The target was a flavin reductase family protein with the sequence: MFATGVTVITTLAGDQAHGMTANAFMSVSLRPPLILISVDRRARMNALLREGARYGVSVLEASQARLSDRFAGRETADAPEPEFEIVHDTPLVGGALAHLVARVVRCYWGGDHSLFLGQVEYVRYGEGAPLLFHGGRYEQIGQGGSDATSD

The starting design was a 71-residue minibinder with the sequence: MLKFKSKEELLRFAREEAIEYSGSTGRVELLEEIKFPDSDNISYLLFFTADNGNLYAVAISGNTVRVKRVN

The predicted pose of the binder on its target:
């Protein structure tokens, strides 16, 4: 059982940003810069991503556990309203530790998930510590953890 | 630099990486093999399924091997 970073995948659905948390994100190549994401075939995101589609990847910062819950469908009544930055016509979660914009170059069947290979077109790194998810709760590197169910 | 003399050698290497990563799964089946040119090298991406439904991606680039469960 390993701690994993929390990412939010975003794209436009019409005029609206649509996002979902994902915990499967993988760098595949540096030149060309390729990444792999995995999306449940039943998720709305699966219908939005096709070859040529742009999507954002936001690596959440340690203070963003409640945003993570919102994008995972675990939001509470007082969950913060997400703010989005638009880069290359693609929404990105504001305040995140890192941002990427990628374009889908290939889709693969993975059983109950679709696998999307994307070519990275934009990268920005911010300051801070990553939001980590381990054993059903959120943790921070080198600190006593925030509980995913509190705060 | 990782080099493979045959497709069979590549697949054997990647399969063992997926099995080692899984910890307890003794068998995986290849779903997909993708290779793409890199400036000085060939890079590979392979997908394996295990009997329990887990899906693993093995990415090989230069001397770097990354393995991750993707579902």

All structures and effects on binding came from a computational model's assessment of the interface, and none were measured.

The first variant carried serine in place of Arg66 and asparagine in place of Lys68, both on the binder's fourth strand. Arg66 had grazed target Met26 and Ser27, while Lys68 had rested against target Ala24 and Met26. The pair was predicted to diminish binding and was not kept. No reliable bound structure emerged, and the effects of the two changes could not be separated.

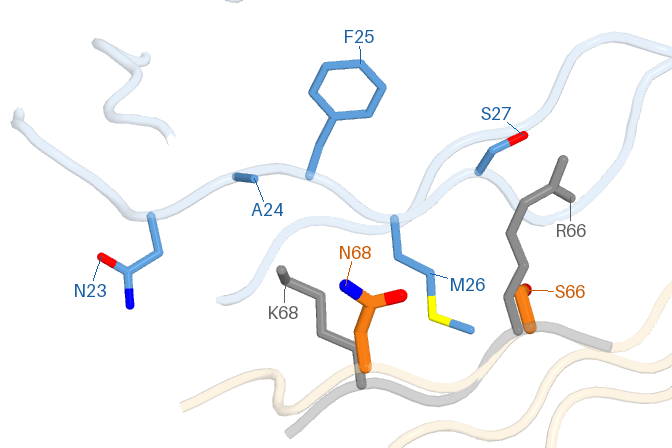
Serine in place of Arg66 and asparagine in place of Lys68 near target Ala24, Met26 and Ser27, with old side chains gray, new ones orange and target residues blue. In every panel, a dashed line is a polar contact in that particular model; the description keeps to bonds found in a majority of the models.

Methionine in place of Lys68 was then tested alone, at the same contact with target Ala24 and Met26. It was predicted to be neutral, and the parent sequence stayed as it was. Met68 kept those neighbors and added target Phe25, while binder Arg66 settled against target Met26. A long aliphatic chain, which lysine and methionine share, may have mattered more here than positive charge.

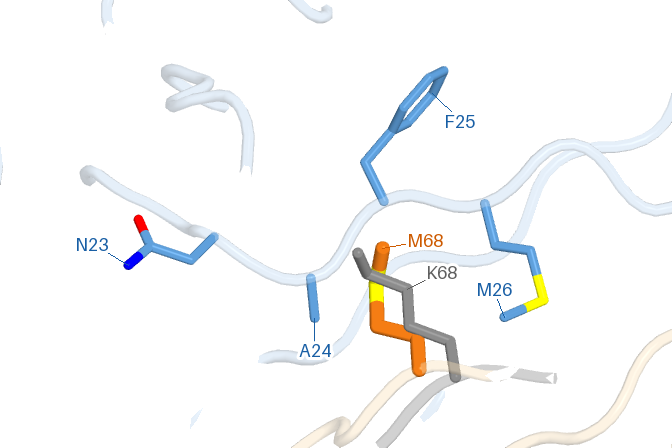
Methionine in place of Lys68, beside target Ala24, Phe25 and Met26.

Isoleucine in place of Phe36 altered a binder loop residue that had leaned on target Val28 and Leu34. This variant outperformed the starting design in silico and became the parent sequence. Ile36 still met target Leu34 but exchanged Val28 for Pro32, suggesting that a smaller, branched side chain fitted this nonpolar patch better than the ring.

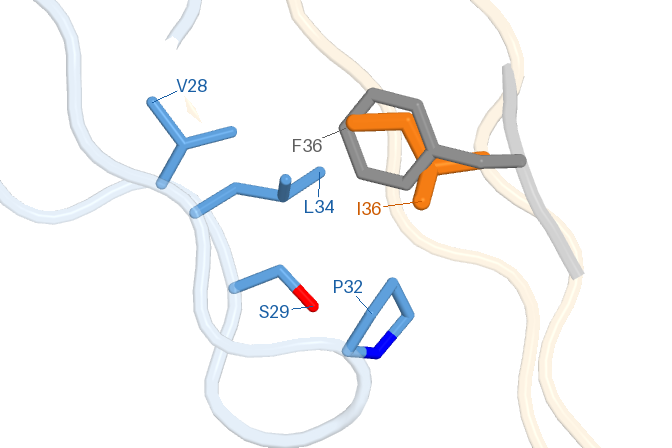
Isoleucine in place of Phe36, with target Val28, Pro32 and Leu34.

On the binder's first strand, isoleucine was introduced in place of Glu32, which had lain against target Tyr108. The change was predicted to be strongly deleterious. The binder could no longer be placed with confidence, so the cause remained uncertain, although glutamate's charge or reach may have suited the tyrosine and its surroundings.

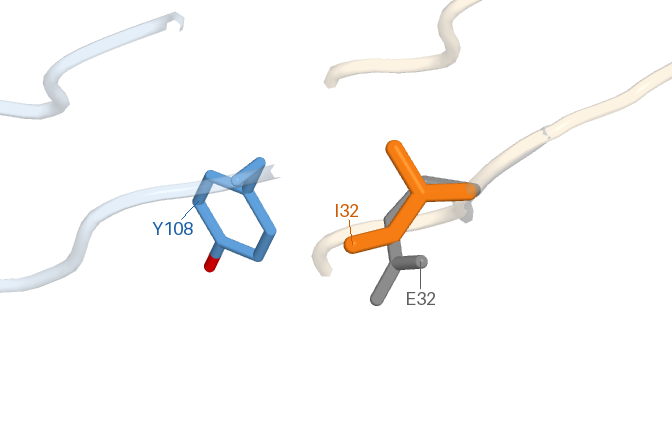
Isoleucine in place of Glu32 beside target Tyr108, with the variant overlaid on the pose of the parent sequence.

Glutamate in place of Asp38 lengthened an acidic binder loop residue that had contacted target Arg31. Predicted binding was essentially unchanged, and aspartate was retained. Glu38 stayed against target Arg31 and reached Ser29 with a hydrogen bond, but binder Ile36 lost its contact with target Pro32. The gain and the loss may have offset each other.

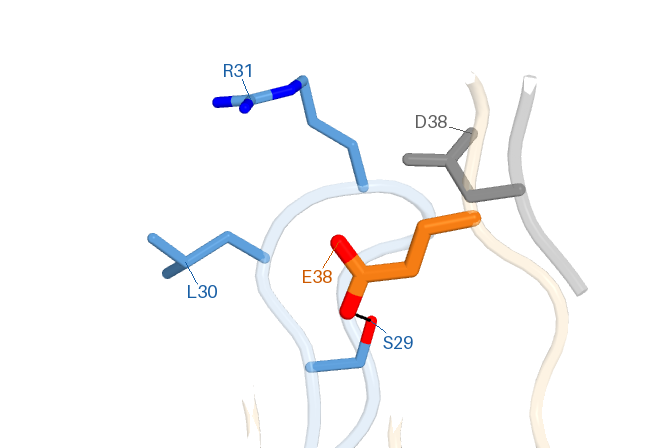
Glutamate in place of Asp38, near target Ser29 and Arg31.

The next variant had methionine in place of both Phe47 and Leu55, on the binder's second and third strands. Phe47 had nestled among target Leu36, Tyr108 and Leu115, and Leu55 had touched target Gly110 and Leu115. It underperformed the parent sequence in silico. Met47 reached only target Leu115 and Met55 only target Gly110, so thinner hydrophobic packing was a likely cause, though neither change could be singled out.

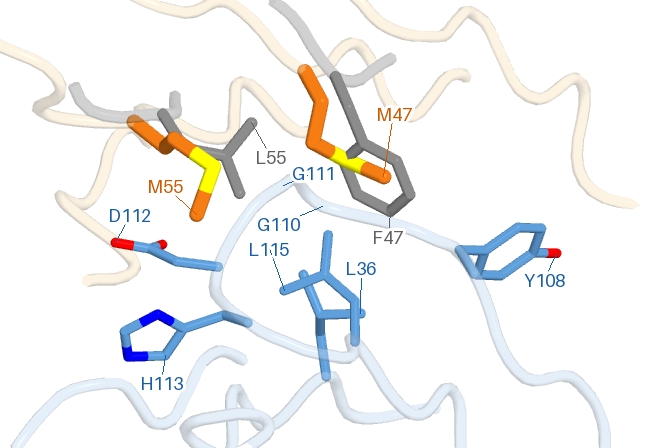
Methionine in place of Phe47 and Leu55, with target Leu36, Tyr108, Gly110 and Leu115.

Leucine in place of Arg66 removed a positive charge from a binder position at the fringe of target Met26 and Ser27. This was predicted to diminish binding. Leu66 made the same marginal contacts, and binder Ala57 gained one with target Met26, so the contacts did not explain the decline.

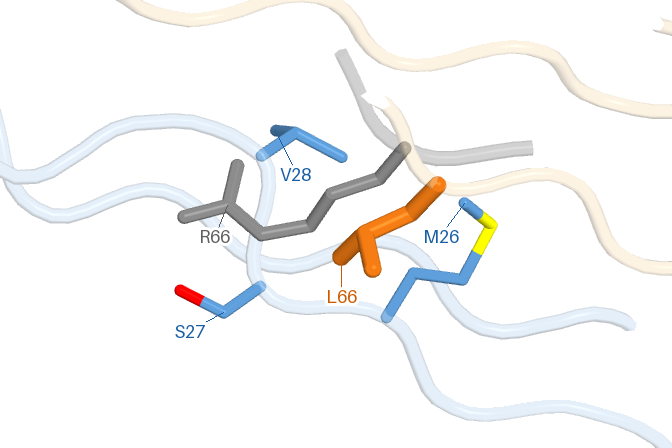
Leucine in place of Arg66, near target Met26 and Ser27.

Phenylalanine in place of Ala59 was combined with serine in place of Asn71. Ala59, on the binder's third strand, had skimmed target Met26, Ser27 and Val28, while the terminal Asn71 had hydrogen-bonded to target Asp112 and touched His113. The variant underperformed by a wide margin in silico and gave no dependable binding geometry. The large ring may have crowded the target strand, but loss of the terminal hydrogen bond could also have contributed.

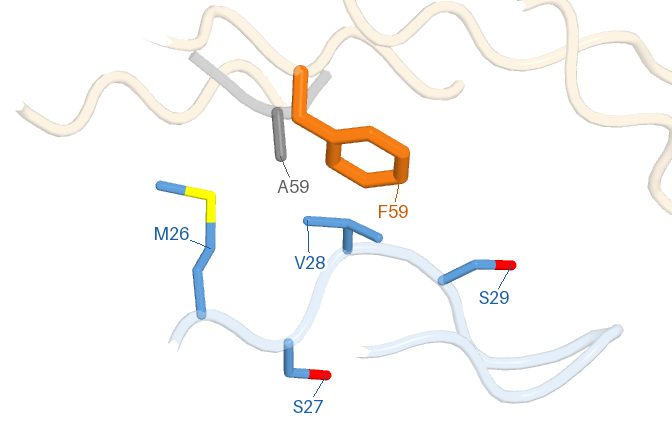
Phenylalanine in place of Ala59, with target Met26, Ser27 and Val28.

Serine in place of Glu32 put a small polar group at the binder's contact with target Tyr108. Binding was predicted to diminish sharply, and the modelled complex was unreliable. Since serine fared poorly as isoleucine had, polarity alone appeared unable to stand in for glutamate.

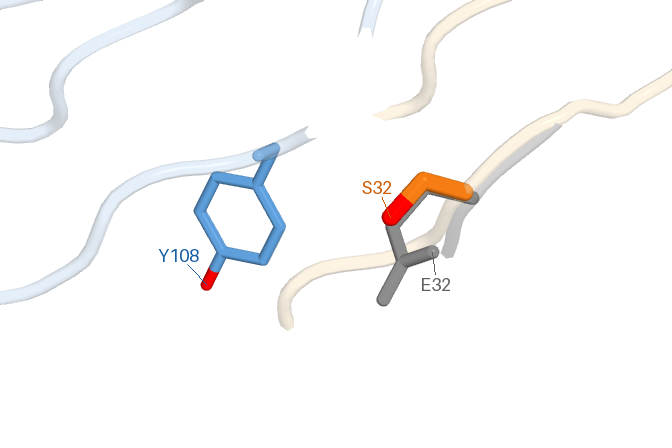
Serine in place of Glu32 beside target Tyr108, with the variant overlaid on the pose of the parent sequence.

Another variant paired leucine in place of Glu32, the neighbor of target Tyr108, with threonine in place of Ser39, a binder loop residue that had brushed target Arg31. The combination was predicted to be highly deleterious, and its position on the target was uncertain. Removing glutamate was a plausible cause given the earlier single changes, although an effect of threonine could not be excluded.

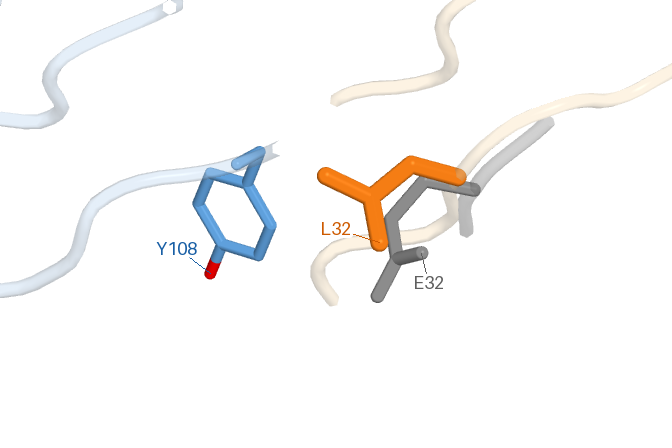
Leucine in place of Glu32 beside target Tyr108, with the variant overlaid on the pose of the parent sequence.

On the binder's second strand, glutamine was tried in place of Ser43, which had only just reached target Ser29. The variant performed about as well as the parent sequence in silico and was not adopted. Gln43 hydrogen-bonded to target Ser29 and the backbone of Arg31, and binder Arg66 gained a bond to the backbone of target Ser27. These bonds may have done little more than repay the cost of taking polar groups out of water.

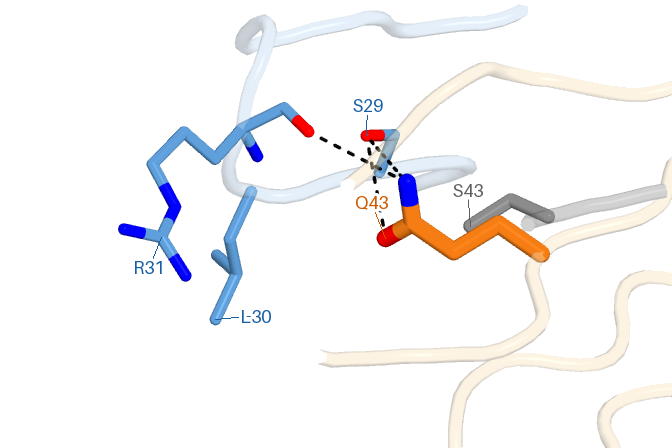
Glutamine in place of Ser43, with target Ser29, Leu30 and Arg31.

Leucine in place of Phe47 removed the binder ring that had spanned target Leu36, Tyr108 and Leu115. The change was predicted to be deleterious. Leu47 held on to target Leu115 alone, as methionine had, which suggested that hydrophobic character was insufficient unless the side chain reached more of this patch.

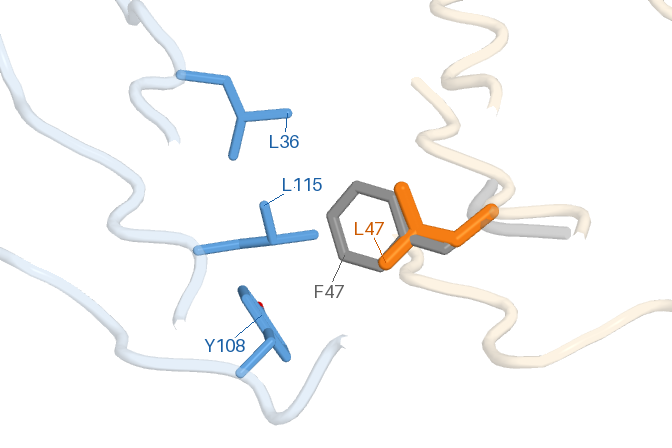
Leucine in place of Phe47, with target Leu36, Tyr108 and Leu115.

Glutamate in place of Ser43 was tested together with threonine in place of Ser61, on the binder's third strand. The serines had made glancing contact with target Ser29 and Val28, respectively. In silico, the parent sequence outperformed this variant. Glu43 gained a hydrogen bond to target Ser29 and Thr61 remained at the edge of target Val28, leaving no evident reason for the result.

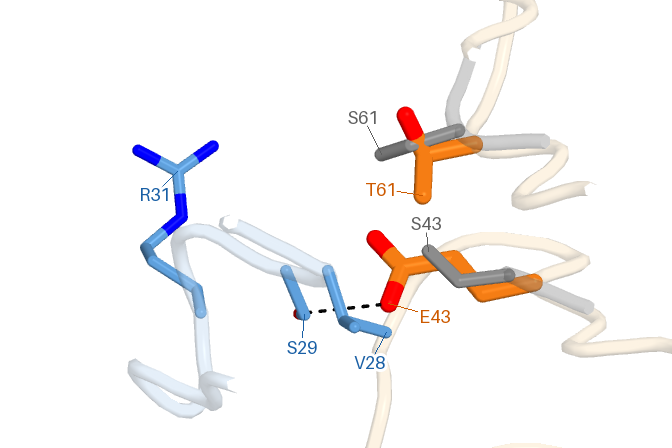
Glutamate in place of Ser43 and threonine in place of Ser61, near target Val28, Ser29 and Arg31.

Alanine in place of Asn41 was accompanied by valine in place of Leu55. Asn41, in a binder loop, had made no consistent contact with the target, whereas Leu55 had lain against target Gly110 and Leu115. Together the changes were predicted to boost binding, and both entered the parent sequence. Ala41 likewise lacked a steady partner, and Val55 touched only target Gly110. Elsewhere, binder Ala57 gained contact with target Met26 and binder Val70 lost contact with target Ala24. The binder may have seated itself a little differently, but neither change could be credited alone.

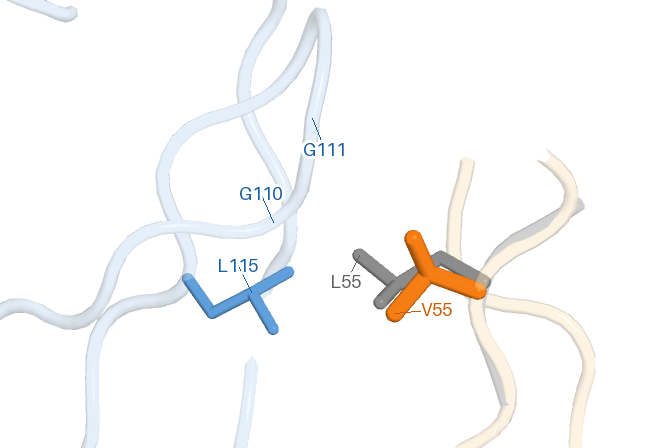
Valine in place of Leu55, near target Gly110, Gly111 and Leu115.

Glutamate in place of Lys68 reversed the charge of a binder residue that by then lay across target Ala24, Phe25 and Met26. The reversal was predicted to diminish binding. Glu68 retained only target Met26, and binder Arg66 lost its packing against target Ser27. Because methionine had been tolerated, a shorter nonpolar stretch or the added negative charge was a likelier cause than loss of the positive one.

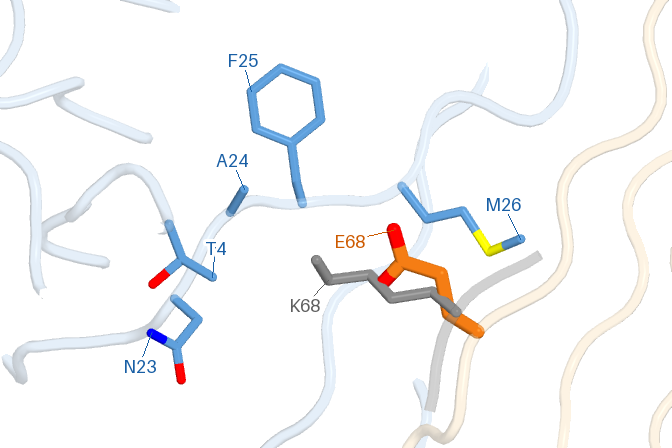
Glutamate in place of Lys68, with target Ala24, Phe25 and Met26.

Aspartate in place of Ser61 added a carboxylate where the binder had lightly touched target Val28 and Ser29. The change was predicted to be beneficial and was carried into the parent sequence. Asp61 pressed against target Ser29 and hydrogen-bonded to the backbone of Leu30, probably anchoring the point where the target strand gave way to a loop.

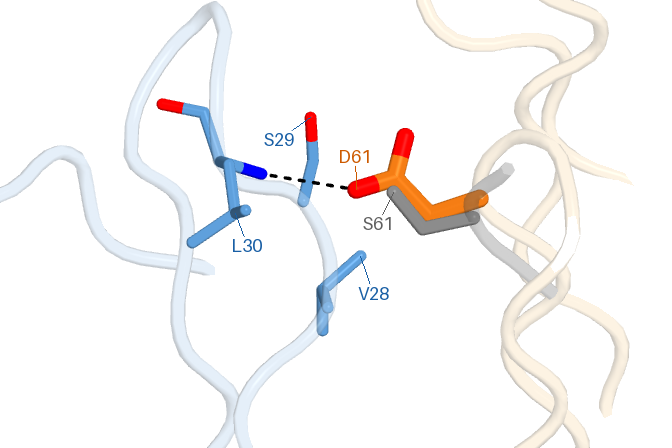
Aspartate in place of Ser61, with target Val28, Ser29 and Leu30.

Valine in place of Ala57 enlarged a residue on the binder's third strand that had sat against target Met26. This variant greatly underperformed the parent sequence in silico. No trustworthy complex was obtained, but the space between binder and target may have been too tight for a branched side chain.

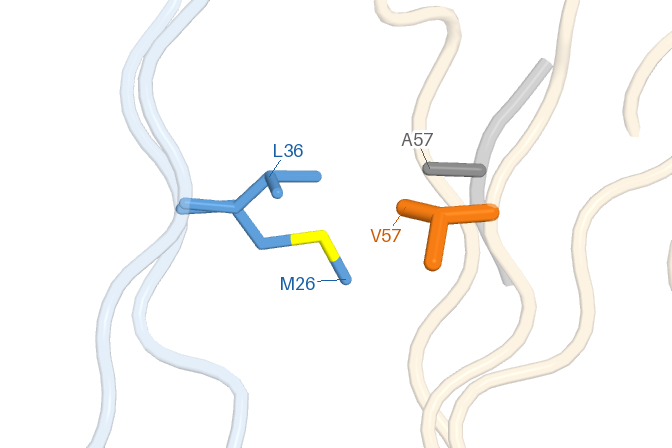
Valine in place of Ala57, near target Met26 and Leu36.

Isoleucine in place of Phe47 again altered the binder's contact with target Leu36, Tyr108 and Leu115. It was predicted to be neutral, and phenylalanine was kept. Ile47 lost target Leu36 but retained Tyr108 and Leu115. Methionine and leucine had both lost target Tyr108, so that contact may have made the difference, although they were tested in an earlier parent sequence.

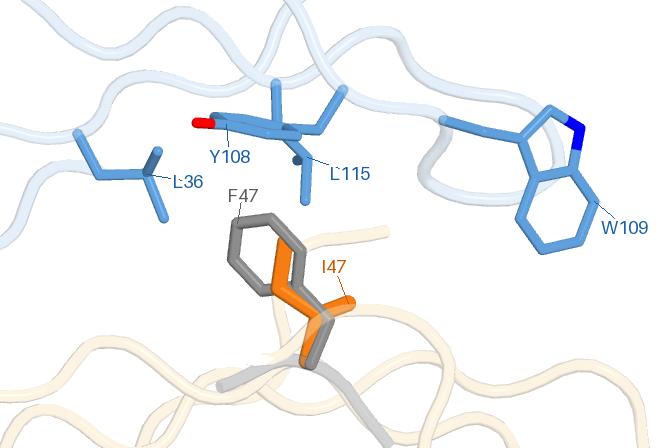
Isoleucine in place of Phe47, with target Leu36, Tyr108 and Leu115.

The best design carried isoleucine in place of Phe36, alanine in place of Asn41, valine in place of Leu55 and aspartate in place of Ser61. It far outperformed the starting design in silico, and its interface was modelled with confidence. Its sequence was: MLKFKSKEELLRFAREEAIEYSGSTGRVELLEEIKIPDSDAISYLLFFTADNGNVYAVAIDGNTVRVKRVN

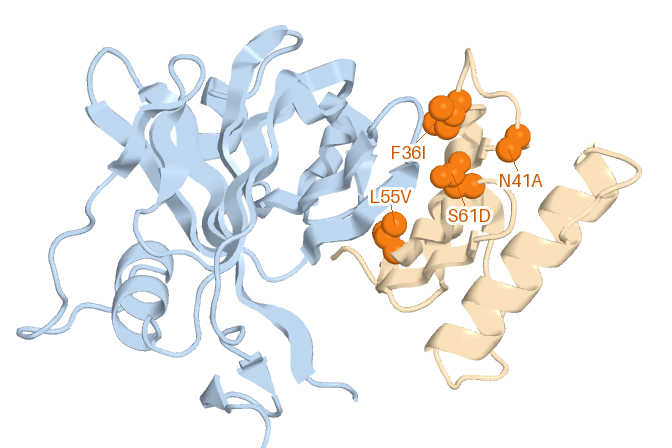
The whole final complex, with the target pale blue, the binder pale orange and side chains that differ from the start shown as orange spheres.

Overall, the predictions favored a binder that laid closely fitted nonpolar side chains over the target's strands and secured the edges with hydrogen bonds. At binder position 47 they favored phenylalanine or isoleucine, reaching target Tyr108 as well as Leu115, and at position 32 glutamate against the same tyrosine. They also favored isoleucine at position 36 against target Pro32 and Leu34, a small alanine at position 57 against target Met26, and lysine or methionine at position 68 along target Ala24 to Met26. Aspartate was preferred at position 61, where it bonded to the backbone of target Leu30. Binder Val70 and Asn71 supplied further hydrogen bonds, to target Ser38 and Asp112, while Ala41 and Val55 were supported only as a pair.

The predictions argued most strongly against replacing binder Glu32 or enlarging Ala57 and, less certainly, Ala59. They also disfavored leucine in place of Phe47 or Arg66 and glutamate in place of Lys68, and they gave no net reward for extra hydrogen bonds from binder positions 38 and 43.